Side-chain replacements in an antibody Fv directed at a bacterial four-helix bundle

The target was a bacterial four-helix bundle protein, or possibly one domain of it. The site considered was a largely helical surface where the two ends of the chain lie together.

Target sequence: MAFKFESLKIWKESVKFASEVYDLTKKFPKSEQFGLTNQLNRAAVSISLNIAEGEGRGSDSDLSRFIRIAIGSLNEVVTILHVCLDQKYISQKEFDIFYKRCENISKMLHGFLNYLKL

Starting Fv: VH: QVQLVQSGAEVKKPGSSVKVSCKASGGFKRFSIDSWVRQAPGQGLEWMGGIATLNDAANYAQKFQGRVTITADESTSTAYMELSSLRSEDTAVYYCARLDIEDLSSFFWGQGTLVTVSS VL: DIQMTQSPSSLSASVGDRVTITCRASQSVSYWINWYQQKPGKAPKLLIYAASNKGSGVPSRFSGSGSGTDFTLTISSLQPEDFATYYCQQFKSGPLTFGQGTKVEIK

In silico complex, binder last:
């Protein structure tokens, strides 16, 4: 990889996840274009952006801090998915799929935090 | 896909030292927990020590503190565990194990190295 | 140090039985626990990672549950090839301690 962070599996998975979120939001009503569509897409991309920034800062302390910020963005995604389900913008099946993806990413991010404390 | 290949069985006298090697076929892993675990005949698994590879932070179980040294050679992707002042109670199979923090399903064990301590 | 206590230390069961093995941590390990299967003369094999996730190629009859201090490995329908010793290990904090093991014997 040309950049160090590009070899990180958690970064690759979060970028793929963000792309899947963009596909999910394509069907959202135009009235949400600057609302939930924008908020969900931004939160999903922020996960990968914070991972990359933490890696680029070069210290364990900075990596830890940015991983925690990425977790915050992931929690934002989960919250918005619940709202999207309640508004019927996504099906229960779609919610379950994306929620499971969020759980997996959450375990990877918290695994990094635990690793950095060891 | 990573394989951990350990050095061969050894027979040692009490009071001597043993050094077991563990070579990783997939190379050095930046974000891993690399452990050494032993198992005496008929007994359970016992964690001896290990390192977080990002910062080379080593931990040793208190029982082995002062007798065990864990080192690594990144250029050859080989880790070493040296146990000194051997006694008959140190007769065991010694394993290296690697947990990949980026993929928690990626947990690999070496094949084990039998170390026999007898007079 | 975090102590891991497995229960039972051994059990005997028939093919088809539901088997439950528990592991209790002396303090919270969140979900940072693995389960391993070890057959005689072989290295341990990962069964369950992060409390509830099946390892690669692990049959569906194996499942893990729990968080914090209390964890369970379940074999829903015991098979002859499941004769082995099972271990839990925490990796929340060093030293990365193992449970003492549970030997499962087929009647």
């Amino acid at each position: 990889m040309a950049f160090k962070f590009e070899s990180l599996k958690i970064w690759k998975e979060s970028v793929k996840f963000a792309s899947e979120v963009y596909d999910l939001t394509k069907k959202f009503p135009k009235s949400e274009q600057f609302g939930l569509t924008n908020q969900l897409n931004r939160a999903a991309v922020s996960i990968s952006l914070n991972i990359a920034e933490g890696e680029g800062r070069g210290s364990d302390s900075d990596l830890s801090r940015f991983i925690r910020i990425a977790i915050g963005s992931l929690n934002e995604v989960v919250t918005i998915l619940h709202v999207c389900l309640d508004q019927k913008y996504i099906s229960q099946k779609e919610f379950d799929i994306f929620y499971k993806r969020c759980e997996n990413i959450s375990k990877m991010l918290h695994g990094f935090l635990n690793y950095l404390k060891l | 896909q990573v394989q951990l290949v350990q050095s061969g069985a050894e027979v040692k006298k009490p009071g001597s030292s043993v050094k077991v090697s563990c070579k990783a076929s997939g190379g050095f892993k930046r974000f891993s927990i690399d452990s050494w675990v032993r198992q005496a005949p008929g007994q359970g698994l016992e964690w001896m020590g290990g390192i977080a590879t990002l910062n080379d932070a080593a931990n040793y179980a208190q029982k082995f503190q002062g007798r065990v040294t864990i080192t690594a050679d990144e250029s050859t992707s080989t880790a070493y565990m040296e146990l000194s002042s051997l006694r008959s109670e140190d007769t065991a199979v010694y394993y290296c194990a690697r947990l990949d923090i980026e993929d928690l399903s990626s947990f690999f064990w070496g094949q084990g190295t039998l170390v026999t301590v007898s007079s | 140090d975090i102590q891991m206590t497995q229960s039972p230390s051994s059990l005997s069961a028939s093919v088809g039985d539901r088997v439950t093995i528990t592991c209790r941590a002396s303090q919270s390990v969140s979900y940072w626990i693995n389960w391993y299967q070890q057959k005689p003369g072989k290295a341990p094999k990962l069964l369950i990672y992060a409390a509830s996730n099946k390892g690669s190629g692990v049959p569906s009859r194996f499942s893990g549950s729990g968080s914090g201090t209390d964890f369970t490995l379940t074999i829903s329908s015991l098979q002859p090839e499941d004769f082995a010793t099972y271990y839990c290990q925490q990796f929340k904090s060093g030293p990365l301690t193992f449970g003492q093991g549970t030997k499962v014997e087929i009647k």

All structures and outcomes were computed, and none was confirmed by experiment. Binder residues are prefixed VH or VL and numbered sequentially along each chain; unprefixed residues belong to the target. Each variant was compared with the working design, the best obtained up to that point. Initially this was the starting Fv, which could not be placed on the target with confidence.

(1) The VL Y31N/G94L variant was predicted to bind more weakly than the working design. It exchanged an aromatic ring in CDR-L1 for a small amide and added a branched side chain in CDR-L3. Neither Fv had a reliable pose, so contacts could not explain the difference.

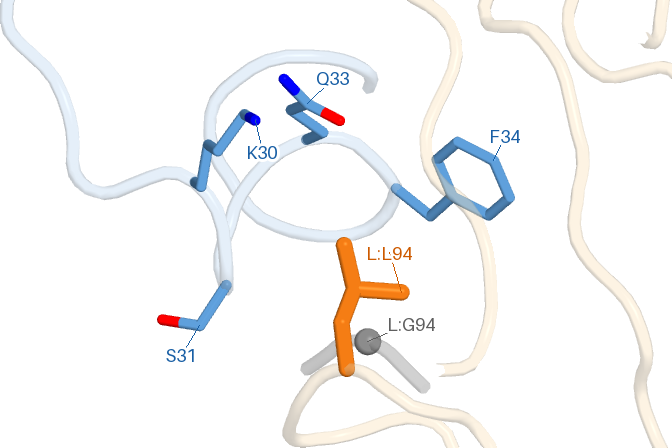
VL G94L near Lys30, Ser31, Gln33 and Phe34, with the old binder laid onto the new pose (old side chain gray, new orange, target blue). These views use one predicted model apiece and draw its polar contacts as dashes; the text counts only contacts that most of the models share.

(2) Taken together, VH I101T and VL S93Y appeared to disfavor binding in the model. CDR-H3 became more polar and CDR-L3 gained a ring, but the placement remained uncertain and offered no structural explanation.

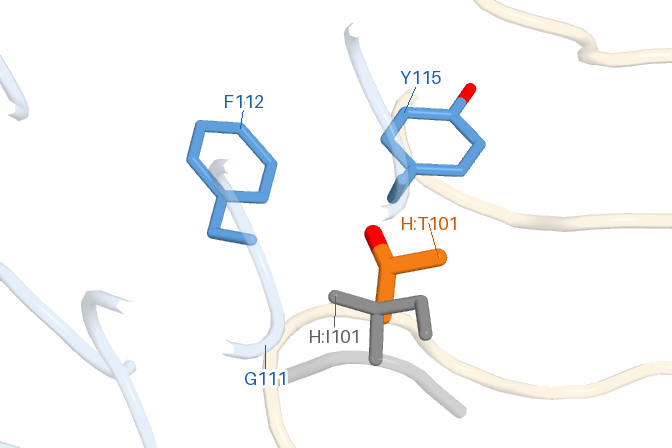
VH I101T with Gly111, Phe112 and Tyr115.

(3) Under VH I33Y and VL Y31F, predicted affinity rose sharply. A credible pose emerged, in which VH Tyr33 of CDR-H1 lay against Tyr115 and Leu118, and VL Phe31 of CDR-L1 against Lys107. The tyrosine plausibly covered the hydrophobic end of the target chain, while the phenylalanine could rest on the lysine's aliphatic stem. Their contributions could not be separated, and both entered the working design.

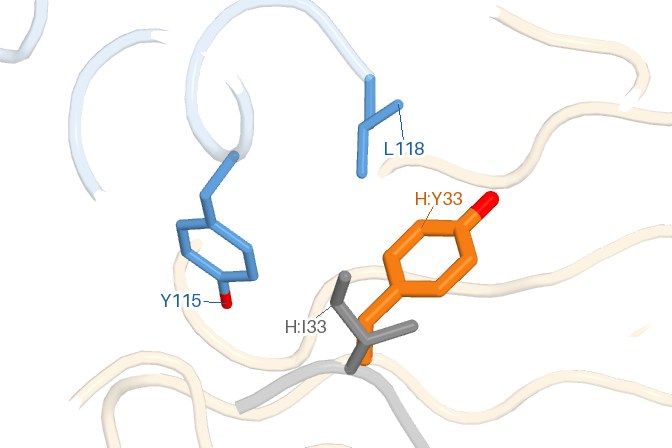
VH I33Y with Tyr115 and Leu118.

(4) The variant carrying VH E102D and VL F91W far outperformed the working design in computed binding. In CDR-H3, VH Glu102 had contacted Lys9 and Phe112 and hydrogen-bonded to the Lys9 backbone. VH Asp102 kept these interactions, adding packing on Leu8 and a hydrogen bond to the Ile10 backbone. The shorter side chain may have positioned its carboxylate better against the main-chain amides. In CDR-L3, VL Trp91 preserved the phenylalanine's backbone hydrogen bond to Asn114. Neither replacement could be credited alone, and both were carried forward.

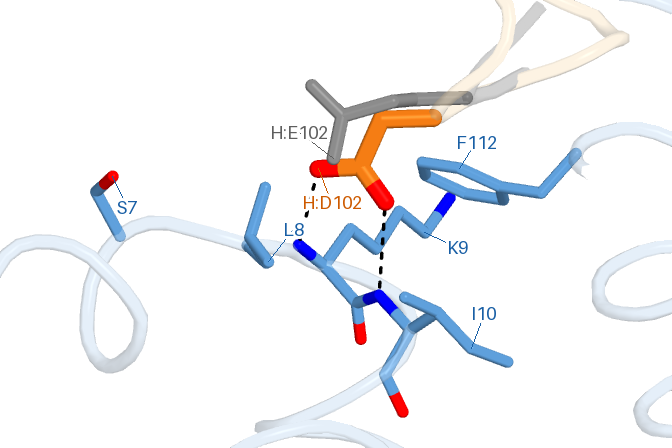
VH E102D with Ser7, Leu8, Lys9, Ile10 and Phe112.

(5) VH R30Y/S32D, in CDR-H1, was predicted to impair binding. VH Arg30 had formed a salt bridge with Glu55 while lying close to the like-charged Lys4; the tyrosine simply rested against Lys4. VH Asp32 kept the serine's backbone hydrogen bond to Tyr115, and VL Trp91 gained contact with Leu118. Loss of the salt bridge, or the added negative charge, may have outweighed any relief of repulsion.

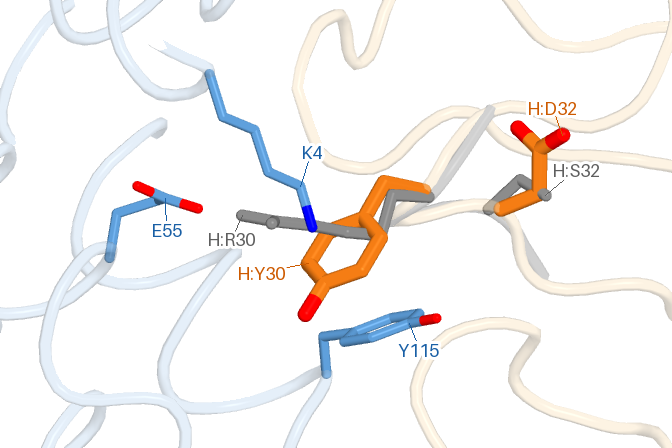
VH R30Y/S32D with Lys4, Glu55 and Tyr115.

(6) With VH F31R and VL A50V, modelled binding was much weaker than that of the working design. VH Phe31 of CDR-H1 had nestled among Leu8, Leu63, Phe112 and Tyr115. The arginine formed a salt bridge with Glu55 but retained only Phe112 from that cluster. In CDR-L2, VL Val50 still touched Lys107 but lacked the alanine's backbone hydrogen bond to it. VL Lys92 gained a backbone bond to Asn114, whereas VH Thr53 lost its bond to Tyr115, and VH Ile101 and VH Asp102 lost packing on Gly111 and Lys9, respectively. A charge probably suited the hydrophobic cluster poorly, although the valine may have shared responsibility.

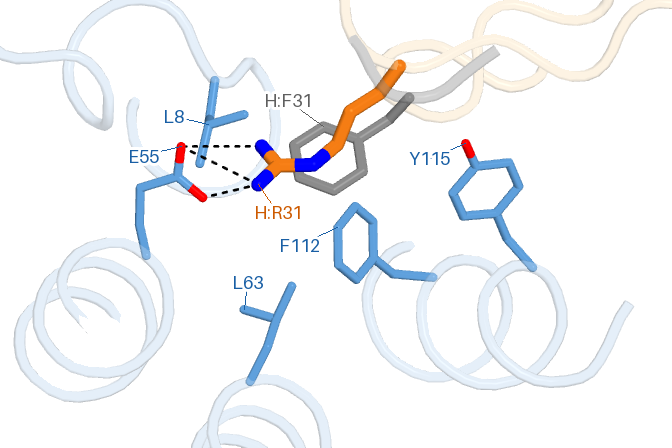
VH F31R with Leu8, Glu55, Leu63, Phe112 and Tyr115.

(7) Taken on its own, VH D102Q appeared to disfavor binding in the prediction. The glutamine retained contact with Leu8 and Phe112 and the bond to the Lys9 backbone, but gave up packing on Lys9 and the bond to Ile10. Like the earlier glutamate, it may have been too long to engage both backbone groups, and it also lacked the charge.

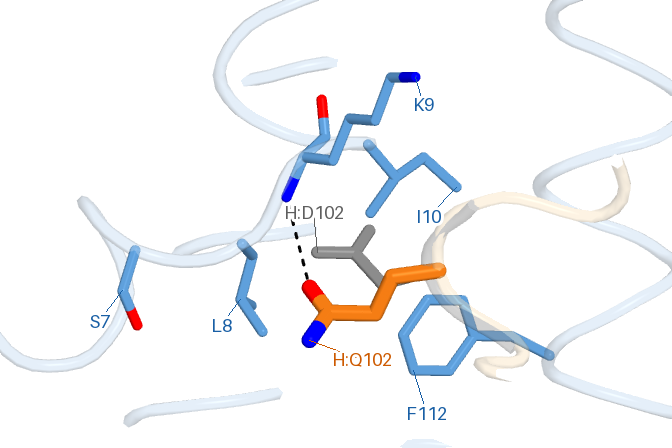
VH D102Q with Leu8, Lys9, Ile10 and Phe112.

(8) Under VL W32F, in CDR-L1, expected affinity went up. The phenylalanine lay on His110, Gly111 and Asn114, as the tryptophan had, and VL Lys92 gained a backbone hydrogen bond to Asn114. The smaller ring perhaps let the neighboring loop settle closer to the helix. That bond had also appeared in variant 6, however, so it did not guarantee improvement. The replacement joined the working design.

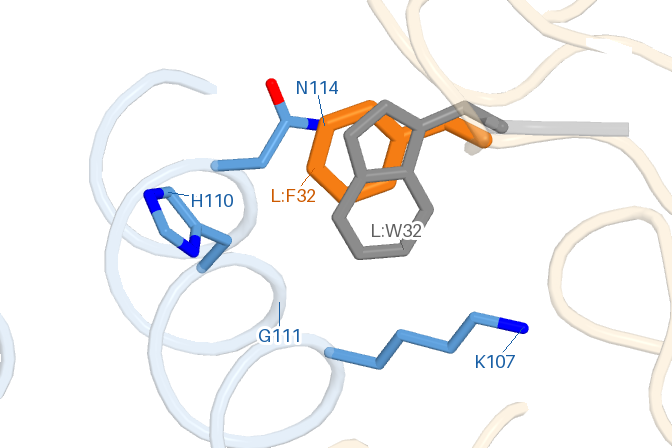
VL W32F with Lys107, His110, Gly111 and Asn114.

(9) The VH R30D/D102Y variant underperformed the working design in predicted binding. VH Asp30 traded the salt bridge with Glu55 for one with Lys4. VH Tyr102 packed against Leu8, Ile10 and Phe112 but made no hydrogen bonds to the target backbone. Nearby, VH Leu99 reached Tyr115, and VH Leu104 reached both Met108 and Tyr115. Conversely, VH Phe31 lost Leu8, while VH Ser32 and VH Ala52 lost their interactions with Tyr115. The new hydrophobic contacts apparently did not make up for these losses.

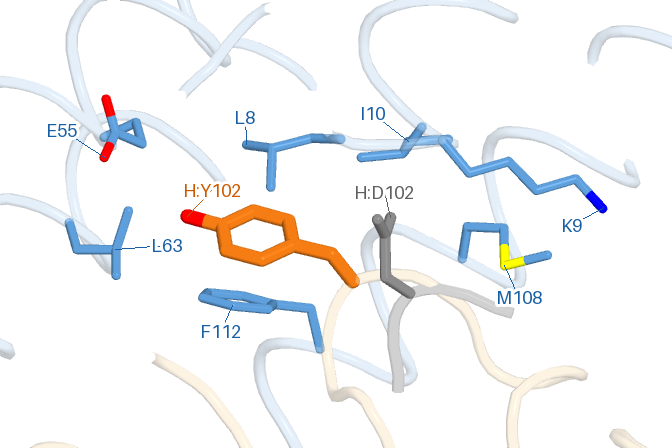
VH D102Y with Leu8, Lys9, Ile10, Met108 and Phe112.

(10) VL F31K/K92I was predicted to impair binding severely. VL Phe31 had by then covered both Lys107 and His110, whereas the lysine only grazed Lys107. In CDR-L3, VL Ile92 kept the backbone bond to Asn114 and removed a positive charge near Lys117, which would ordinarily be helpful. Exchanging a ring for a cation beside Lys107 was therefore the likelier cause, though it was not tested alone.

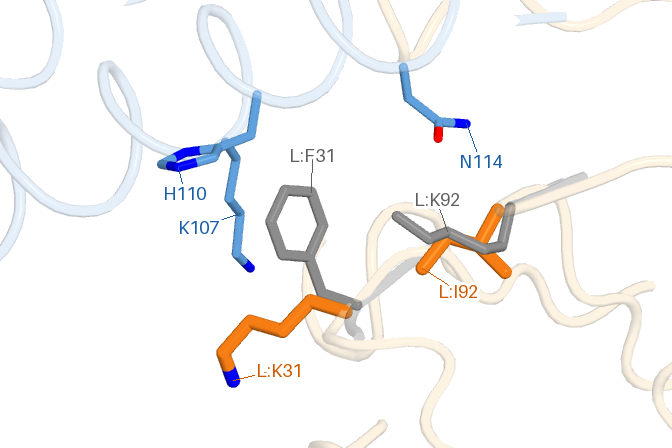
VL F31K/K92I with Lys107, His110 and Asn114.

(11) For VL F31I/F32L, computed binding was weaker than that of the working design. VL Ile31 kept Lys107 but lost His110, and VL Leu32 kept Asn114 but lost His110 and Gly111. Both side chains remained hydrophobic, which suggested that flat rings covered this stretch of helix better than branched aliphatic groups.

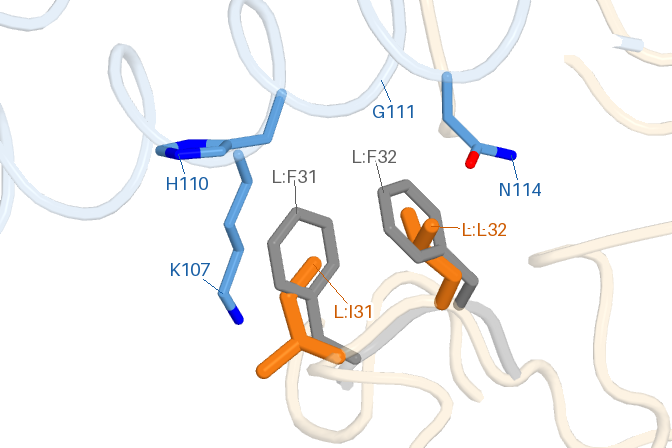
VL F31I/F32L with Lys107, His110, Gly111 and Asn114.

(12) By itself, VH D102V appeared to disfavor binding in the model. The valine contacted Leu8, Ile10 and Phe112, and its main chain hydrogen-bonded to that of Ile10. Its nonpolar side chain could not reproduce the aspartate's bonds to the Lys9 and Ile10 backbone, which probably explained the decline.

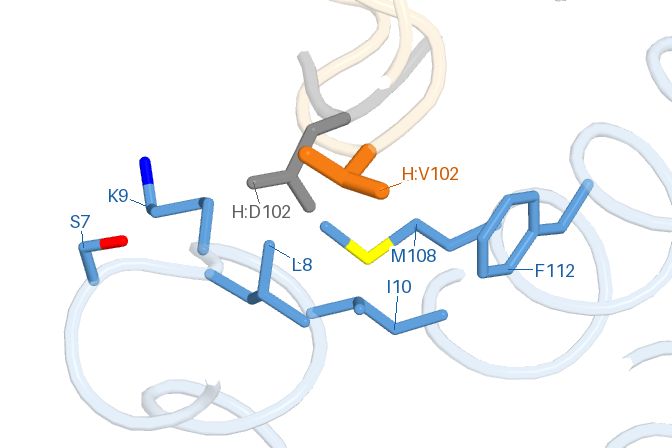
VH D102V with Leu8, Lys9, Ile10 and Phe112.

(13) Under VH R30S/D102N, predicted affinity went down. VH Ser30 lacked the salt bridge to Glu55 and merely brushed Tyr115. VH Asn102 kept Leu8 and Lys9, including the bond to the latter's backbone, but lost the Ile10 bond and contact with Phe112. VH Asn55 also lost its hydrogen bond to Asp60. Since asparagine matches aspartate in size, the result hinted that charge mattered too, although the serine confounded the comparison.

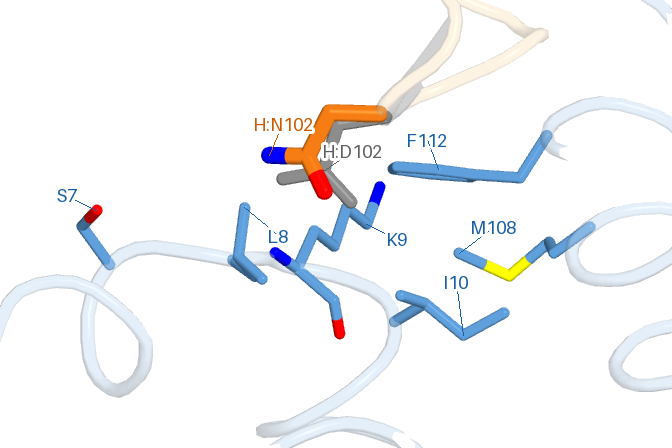
VH D102N with Leu8, Lys9, Ile10 and Phe112.

(14) The modelled binding of the VL S52Q variant roughly paralleled that of the working design. The CDR-L2 serine had hydrogen-bonded to Lys107, which the glutamine scarcely reached. That bond seemed to contribute little, perhaps because the lysine had other partners. The serine was retained.

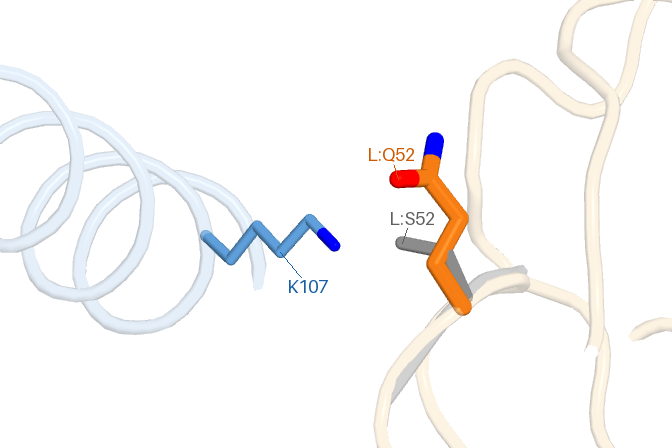
VL S52Q with Lys107.

(15) VH A52P/L54I, in CDR-H2, was predicted to leave binding about the same. Both positions still packed against Tyr115, and VH Ile54 kept the leucine's backbone hydrogen bond to it. Contact with Asp60 was lost at both VH Ile54 and VH Asn55, suggesting that it was dispensable while Tyr115 remained engaged. The pair was not adopted.

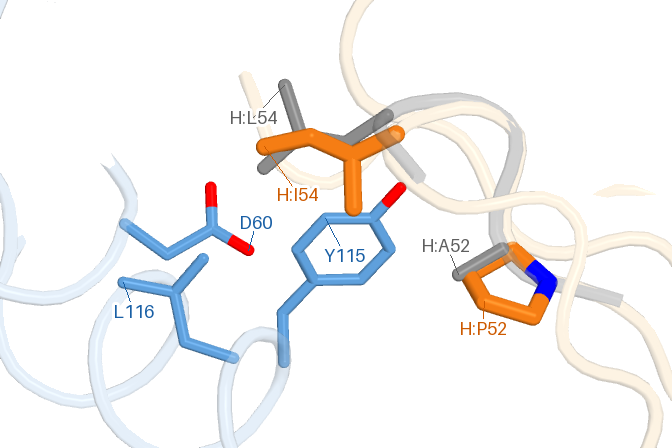
VH A52P/L54I with Asp60, Tyr115 and Leu116.

The best design overall was variant 8, which combined VH I33Y/E102D with VL Y31F/W32F/F91W. It had a confidently modelled interface and was predicted to bind far better than the starting Fv.

Final Fv: VH: QVQLVQSGAEVKKPGSSVKVSCKASGGFKRFSYDSWVRQAPGQGLEWMGGIATLNDAANYAQKFQGRVTITADESTSTAYMELSSLRSEDTAVYYCARLDIDDLSSFFWGQGTLVTVSS VL: DIQMTQSPSSLSASVGDRVTITCRASQSVSFFINWYQQKPGKAPKLLIYAASNKGSGVPSRFSGSGSGTDFTLTISSLQPEDFATYYCQQWKSGPLTFGQGTKVEIK

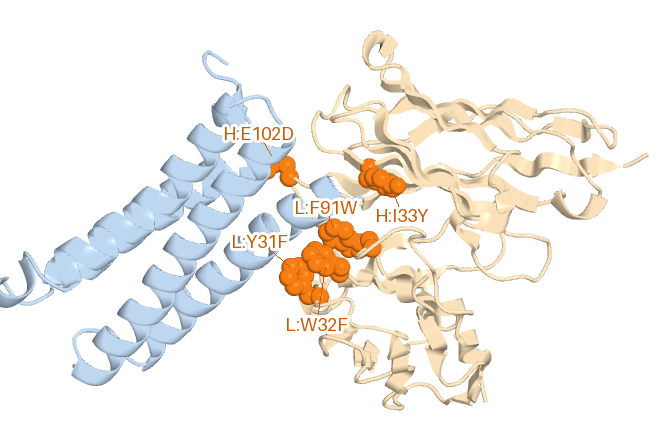
The whole final complex, with the target pale blue, the binder pale orange and side chains that differ from the start as orange spheres.

In summary, the predictions favored aromatic packing together with a precisely placed acid. The hydrophobic surface of Leu8, Leu63, Phe112, Tyr115 and Leu118 was met by VH Phe31, VH Tyr33 and VH Ile101, with backbone bonds from CDR-H1 and CDR-H2 to Tyr115. The Lys9 and Ile10 backbone called for a short carboxylate at VH position 102, beside the salt bridge from VH Asp103 to Lys9. The helix from Lys107 to Asn114 was best covered by phenylalanines at VL positions 31 and 32, the latter preferred even to tryptophan, with VL Trp91 alongside on Gly111 and Asn114. VH Arg30, paired with Glu55, seemed worth keeping, although it was never replaced alone, whereas VL position 52 and VH positions 52 and 54 tolerated the changes tried. The predictions argued against longer or uncharged residues at VH position 102 and, from combined replacements only, against cations at position 31 of either chain and aliphatic substitutes for the CDR-L1 rings.